# Fitting a minibinder to an SgcJ/EcaC family oxidoreductase

This site on an SgcJ/EcaC family oxidoreductase from Actinomycetes posed a mixed chemical problem. Nonpolar side chains from helices and strands lay among loops, polar groups and charges, so a binder had to cover greasy surface while providing for the polar atoms nearby. All structures and binding outcomes here came from computation, and none from experiment.

Target sequence: MTDQIEQLVADAVEVQADVDALMALHTADTVIVNVAGRRLLGRESFREAMAAAMATPLADVRTDVEIDDVTRPGPDVAIVSCTKRIYASGSDSPESEAFLTYVVVDEGGQWRIALAQTTPQANG

Starting binder: SEEELKRLIKEHYPLKGELEKIEEKIAKADGKKRKKLNKEARAVKEKMRKVSLKIIEMMLDEYFF

Here is the predicted structure of the unmutated complex.
Amino acid sequence: MTDQIEQLVADAVEVQADVDALMALHTADTVIVNVAGRRLLGRESFREAMAAAMATPLADVRTDVEIDDVTRPGPDVAIVSCTKRIYASGSDSPESEAFLTYVVVDEGGQWRIALAQTTPQANG
Amino acid sequence: SEEELKRLIKEHYPLKGELEKIEEKIAKADGKKRKKLNKEARAVKEKMRKVSLKIIEMMLDEYFF
């Protein structure tokens, strides 16, 4: 169960440049908010935005997602608190880091992303 | 600017192709030849990093999810 949730997060990173595969990991009504506050309501809005992005060299940008915590508000719902790092193409050092919060749900035995929200980190 | 972004995009793809070719050679090489090829790959990677960073900075707000 936690292994399935961790696998979902890993799969999202692995397929991030494959738009159809990425959308299959999301619920139909998924909500996506990027680090700048652009909000997309629904998987098809997200599909359109990602297709546009993946038609550029952003397709070659690498992302790393580290799970910091998983909490279970219910048996079919988890909140996954992550640190997201972005690497320019050709780089082994991250260019930026942000918090990424997922809400994931079990839809008939398949965990899917219902919310992915990236938030700038507060200054330390 | 839009013109700078177009220039950066046109710069990115040849560097990507160059790196892929070098990496194919590295997979088949060992010893001194592999060391030389790794140095060449690092030089191409550094050029790619600079171009990619500028593209990210110009596109973050609208396109990065």

The 65-residue binder had two helices and a short C-terminal tail. Each design made one change to the parent, the best binder so far, and was compared with it.

## 1. D61W

With D61W, predicted affinity was far higher. At the end of helix 2, aspartate had touched target A36 and made a backbone hydrogen bond to target N34. Tryptophan kept that bond, added another to target R38 and lay against that arginine.

The neighbouring binder residues rearranged too. E62 lost its backbone bond to R38, while Y63 took over F64's backbone bond to N34 and settled against target V61 and I86. The gain may have come from this reseating of the tail. D61W was carried forward.

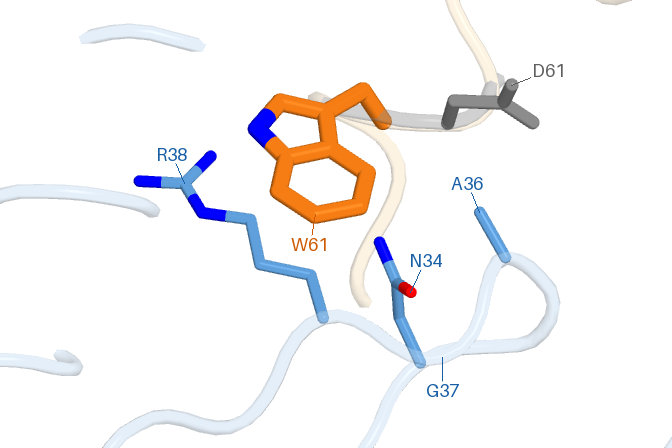
D61W beside target N34, A36, G37 and R38, with the old side chain gray, the new one orange and target residues blue. Each close-up shows one of several predicted models, with close polar atoms joined by dashes; some don't hold up in repeat predictions, and the text doesn't count them.

## 2. F65K

F65K was far inferior by the score. The terminal phenylalanine had rested among target Q16, M50, M54 and L58, its backbone hydrogen-bonded to target K84. Lysine gave no reliable pose, probably because a charge suited this largely nonpolar pocket poorly.

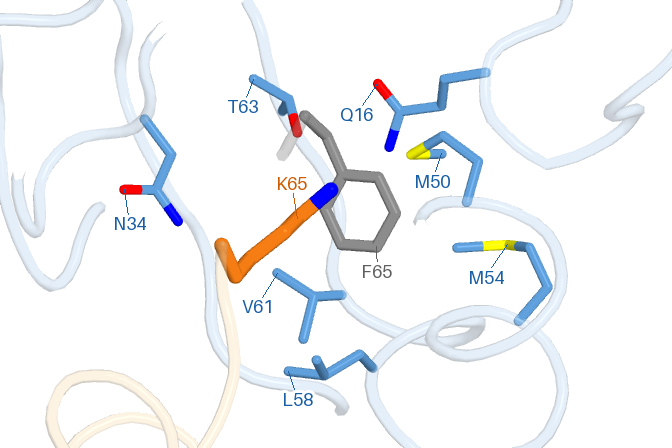
F65K laid onto the parent's pose, near target Q16, M50, M54 and L58.

## 3. E62F

The E62F design was predicted to bind much more weakly. Glutamate had only grazed target N34, R38, A53 and L58. Phenylalanine just brushed R38, and binder H12 lost its packing against target D60. Such faint contacts hardly explained the drop, although losing a negative charge near R38 may have mattered.

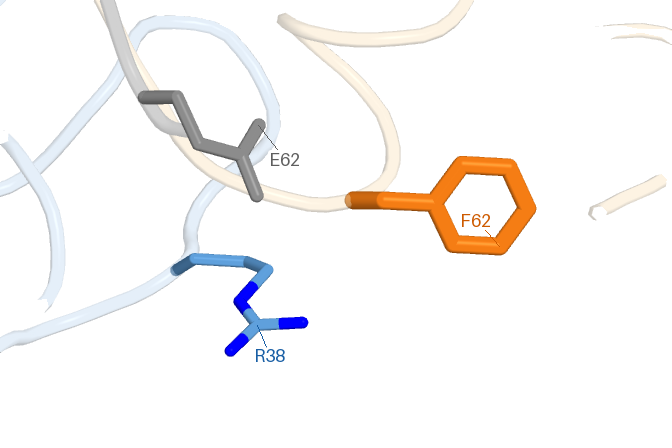
E62F beside target R38, with the old binder laid onto the new pose.

## 4. E62V

Predicted affinity was also far lower for E62V. Glutamate's light contacts gave way to no trustworthy placement of the binder. Since a small nonpolar residue failed as a large one had, bulk alone seemed an unlikely cause.

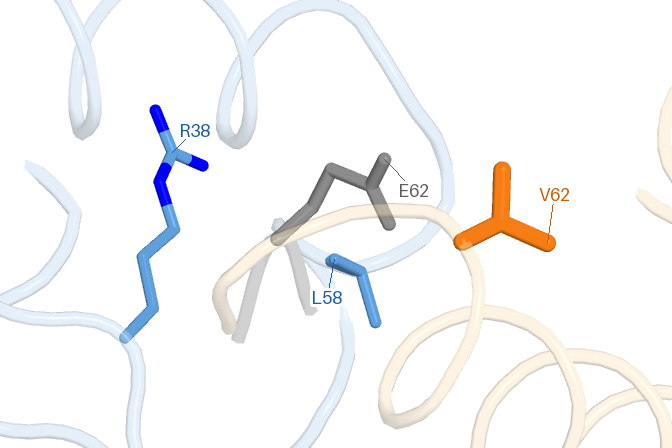
E62V laid onto the parent's pose, near target R38 and L58.

## 5. R49M

R49M gave a design far inferior by the score. In helix 2, arginine had formed a salt bridge with target E95, touched target S91 and shared a backbone hydrogen bond with target S89. Methionine left the pose uncertain. It offered length without charge, suggesting that the salt bridge helped to anchor the helix.

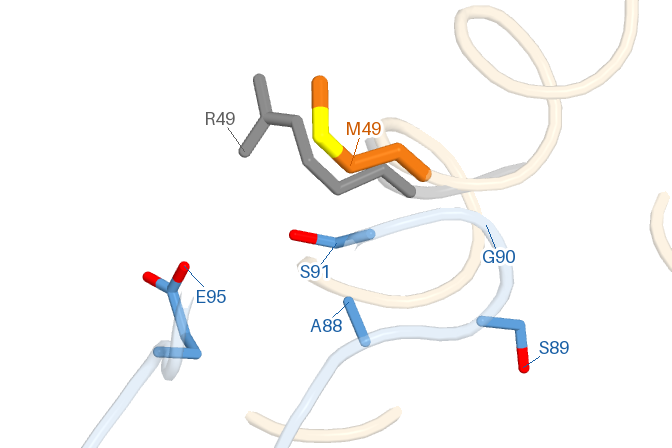
R49M near target A88, S89, G90, S91 and E95.

## 6. I55Y

After I55Y, the binder was predicted to bind far more weakly. The helix 2 isoleucine had sat against target P57, as had binder I9, H12 and Y13. Tyrosine yielded no dependable pose, perhaps because its rigid, polar-tipped ring fitted this cluster badly.

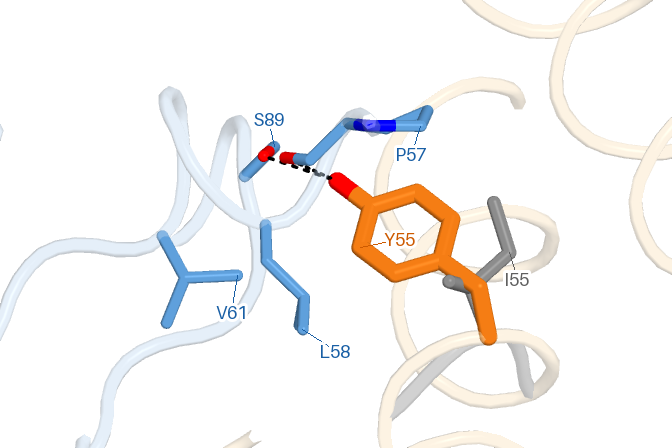
I55Y near target P57, L58, V61 and S89.

## 7. M59N

M59N made predicted affinity much lower. Methionine had reached from helix 2 to target T56 and L58, whereas with asparagine the binder could not be placed with confidence. A short polar amide was probably a poor substitute for a flexible, greasy chain.

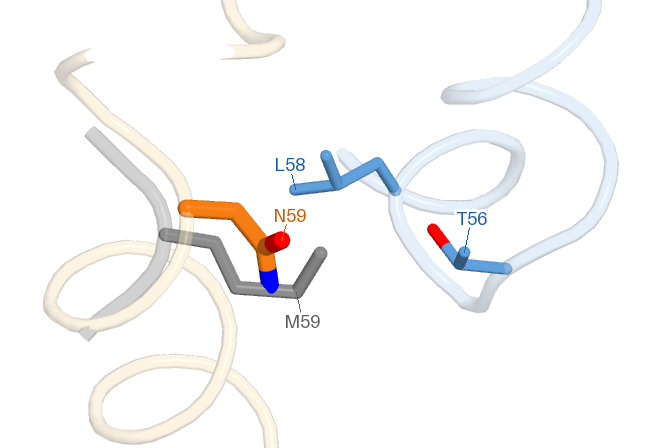
M59N beside target T56 and L58.

## 8. Y63F

The Y63F design was predicted to bind more tightly. Removing the hydroxyl cost a hydrogen bond to target T63, but the ring stayed against target V61 and I86, and the backbone bond to target N34 survived. Binder F65 gained contacts with target V61 and T63, so closer nonpolar packing may have outweighed the lost bond. The parent now carried D61W+Y63F.

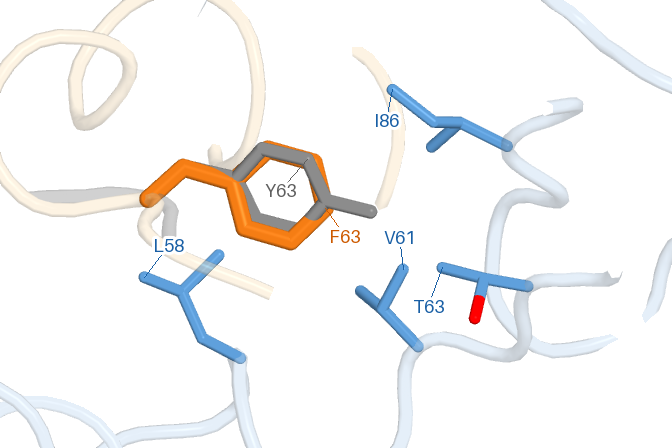
Y63F among target L58, V61, T63 and I86.

## 9. F65K

On the new parent, F65K was far inferior by the score. Phenylalanine's pocket now included target V61 and T63 alongside Q16, M50, M54 and L58. Lysine again produced no credible pose, reinforcing the inference that this pocket favored a hydrophobic occupant.

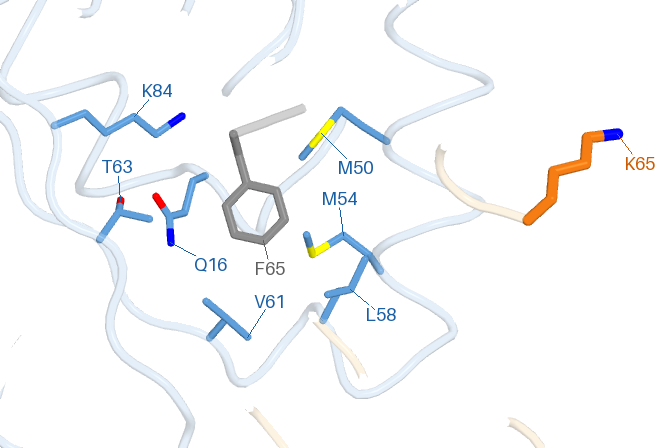
F65K laid onto the parent's pose, near target Q16, M50, M54, L58, V61, T63 and K84.

## 10. W61D

The reversal W61D left predicted affinity about the same. Aspartate preserved both backbone bonds, to target N34 and R38, and the packing against R38, while binder E62 gained a salt bridge to that arginine. With F63 present, the tryptophan ring was apparently dispensable, despite its large earlier effect. The parent kept W61.

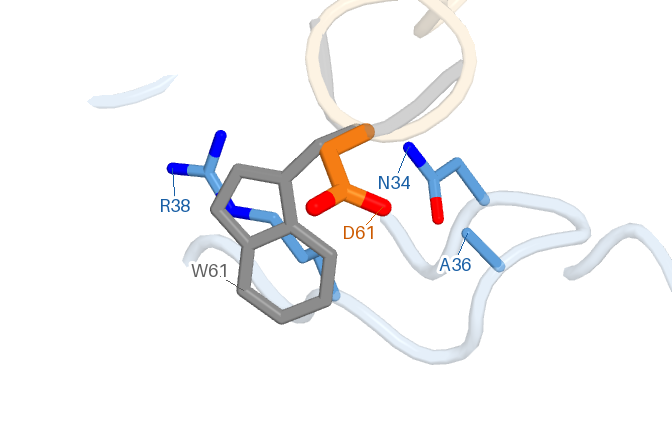
W61D beside target N34, A36 and R38.

## 11. E62H

For E62H, predicted affinity was far lower. Where glutamate had made only glancing contacts, histidine hydrogen-bonded to target R38, but binder W61 lost its backbone bond to that residue. All three replacements at position 62 had removed the negative charge, which suggested an electrostatic role that direct contacts understated.

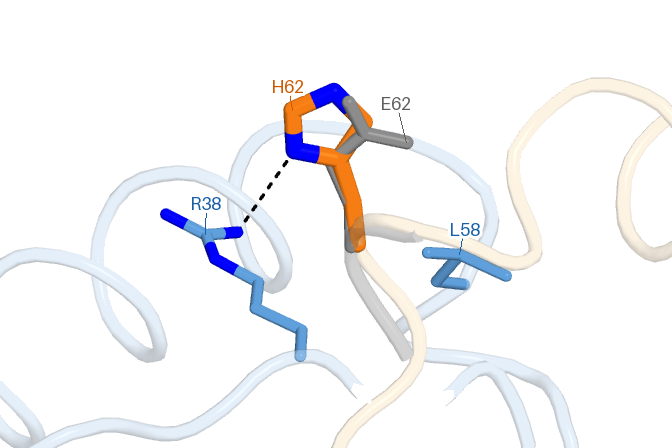
E62H near target R38 and L58.

## 12. L60K

L60K was level with the parent by the score. Near the end of helix 2, leucine had touched target V35 and A36. Lysine gave up both contacts but retained the backbone bond to target N34, implying that this packing contributed little. The change was not kept.

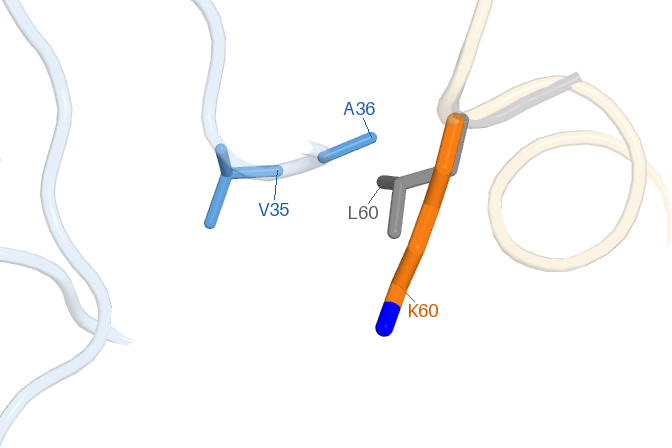
L60K beside target V35 and A36.

## 13. L60V

With L60V, the binder was predicted to bind about as tightly as before. Valine lost leucine's contact with target V35 but held on to A36 and the backbone bond to N34. That bond, common to all three residues, may have been what counted. Leucine stayed.

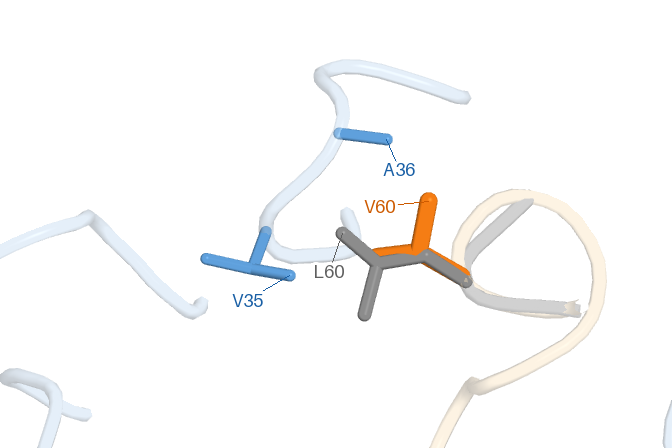
L60V beside target V35 and A36.

## 14. L53I

Predicted affinity was essentially unchanged by L53I. Both isomers leaned from helix 2 onto target E95, so the position of the branch seemed unimportant. The parent was retained.

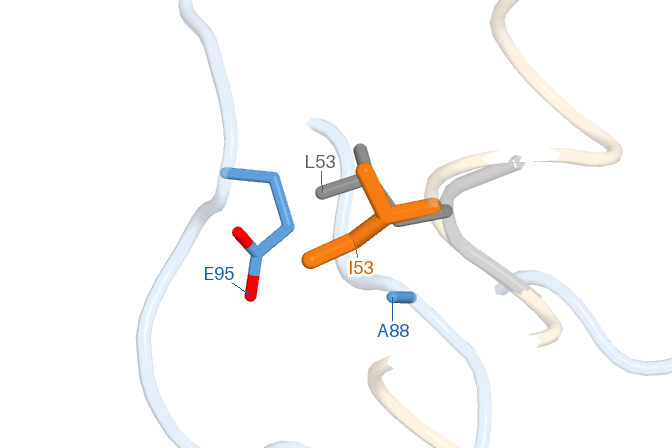
L53I near target A88 and E95.

## 15. F63Q

F63Q proved far inferior by the score. Glutamine lost the ring's contacts with target V61 and I86 and the backbone bond to N34, and merely skimmed target R38.

The rest of the binder shifted as well. Its L60 lost the bond to N34, and H12 and M59 lost packing against target D60 and T56, respectively. New contacts from binder I9 to target T56, and from binder I55 and I56 to target L58, did not compensate. A ring at position 63 probably held the tail in place.

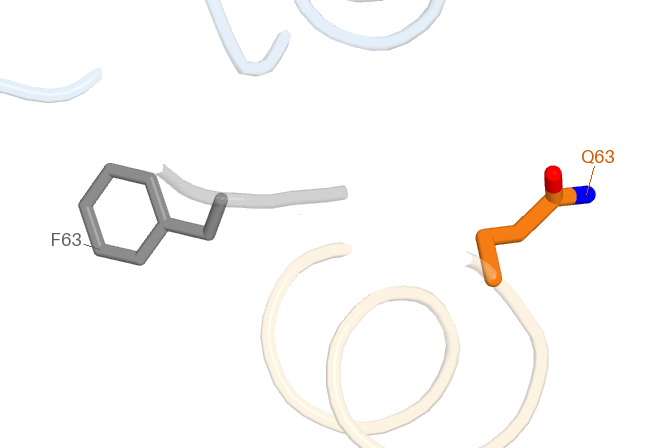
F63Q with the old binder laid onto the new pose, and no target residue near enough to draw.

## 16. I55H

The I55H design was predicted to bind much more weakly. Isoleucine had lain against target P57, and histidine gave no convincing pose. Like tyrosine, it put a flat ring with polar atoms where an aliphatic chain apparently fitted better.

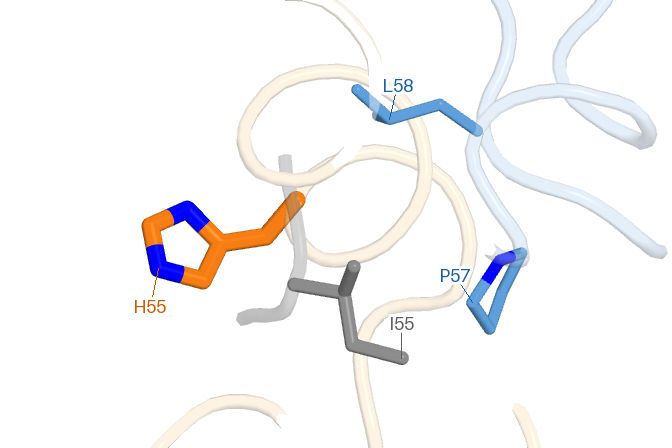
I55H laid onto the parent's pose, near target P57 and L58.

## What the target favored

The best design was D61W+Y63F, with a confidently modelled interface and far higher predicted affinity than the start.

Final binder: SEEELKRLIKEHYPLKGELEKIEEKIAKADGKKRKKLNKEARAVKEKMRKVSLKIIEMMLWEFFF

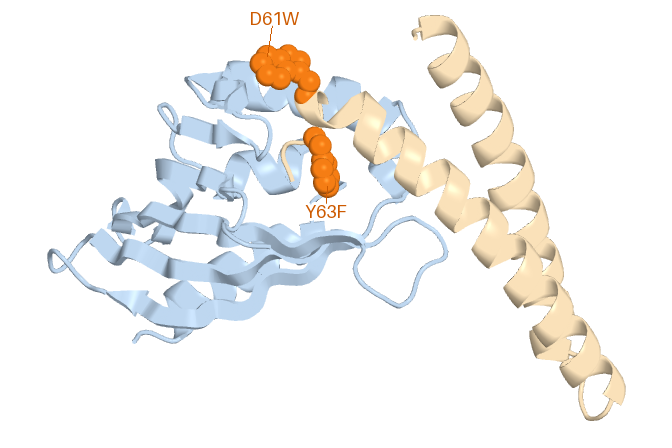
The final complex, with the target pale blue, the binder pale orange and the D61W and Y63F side chains as orange spheres.

The predictions favored an aromatic tail on the binder: F63 against target V61 and I86, and F65 among target M50, M54 and L58. Binder F64 covered target I32, L40 and F46, though it was never varied. Along helix 2, they favored aliphatic I55 against target P57, nonpolar M59 against target T56 and L58, and positive R49 opposite target E95. Glutamate was preferred at binder position 62, near target R38, despite its sparse contacts.

Binder position 53 accepted either leucine or isoleucine. Positions 60 and 61 tolerated quite different side chains in the final background, with their backbone bonds to target N34 intact. The changes to avoid, according to the predictions, were polar or charged replacements at binder positions 59, 63 and 65, polar rings at 55, and loss of the charge at 49 or 62.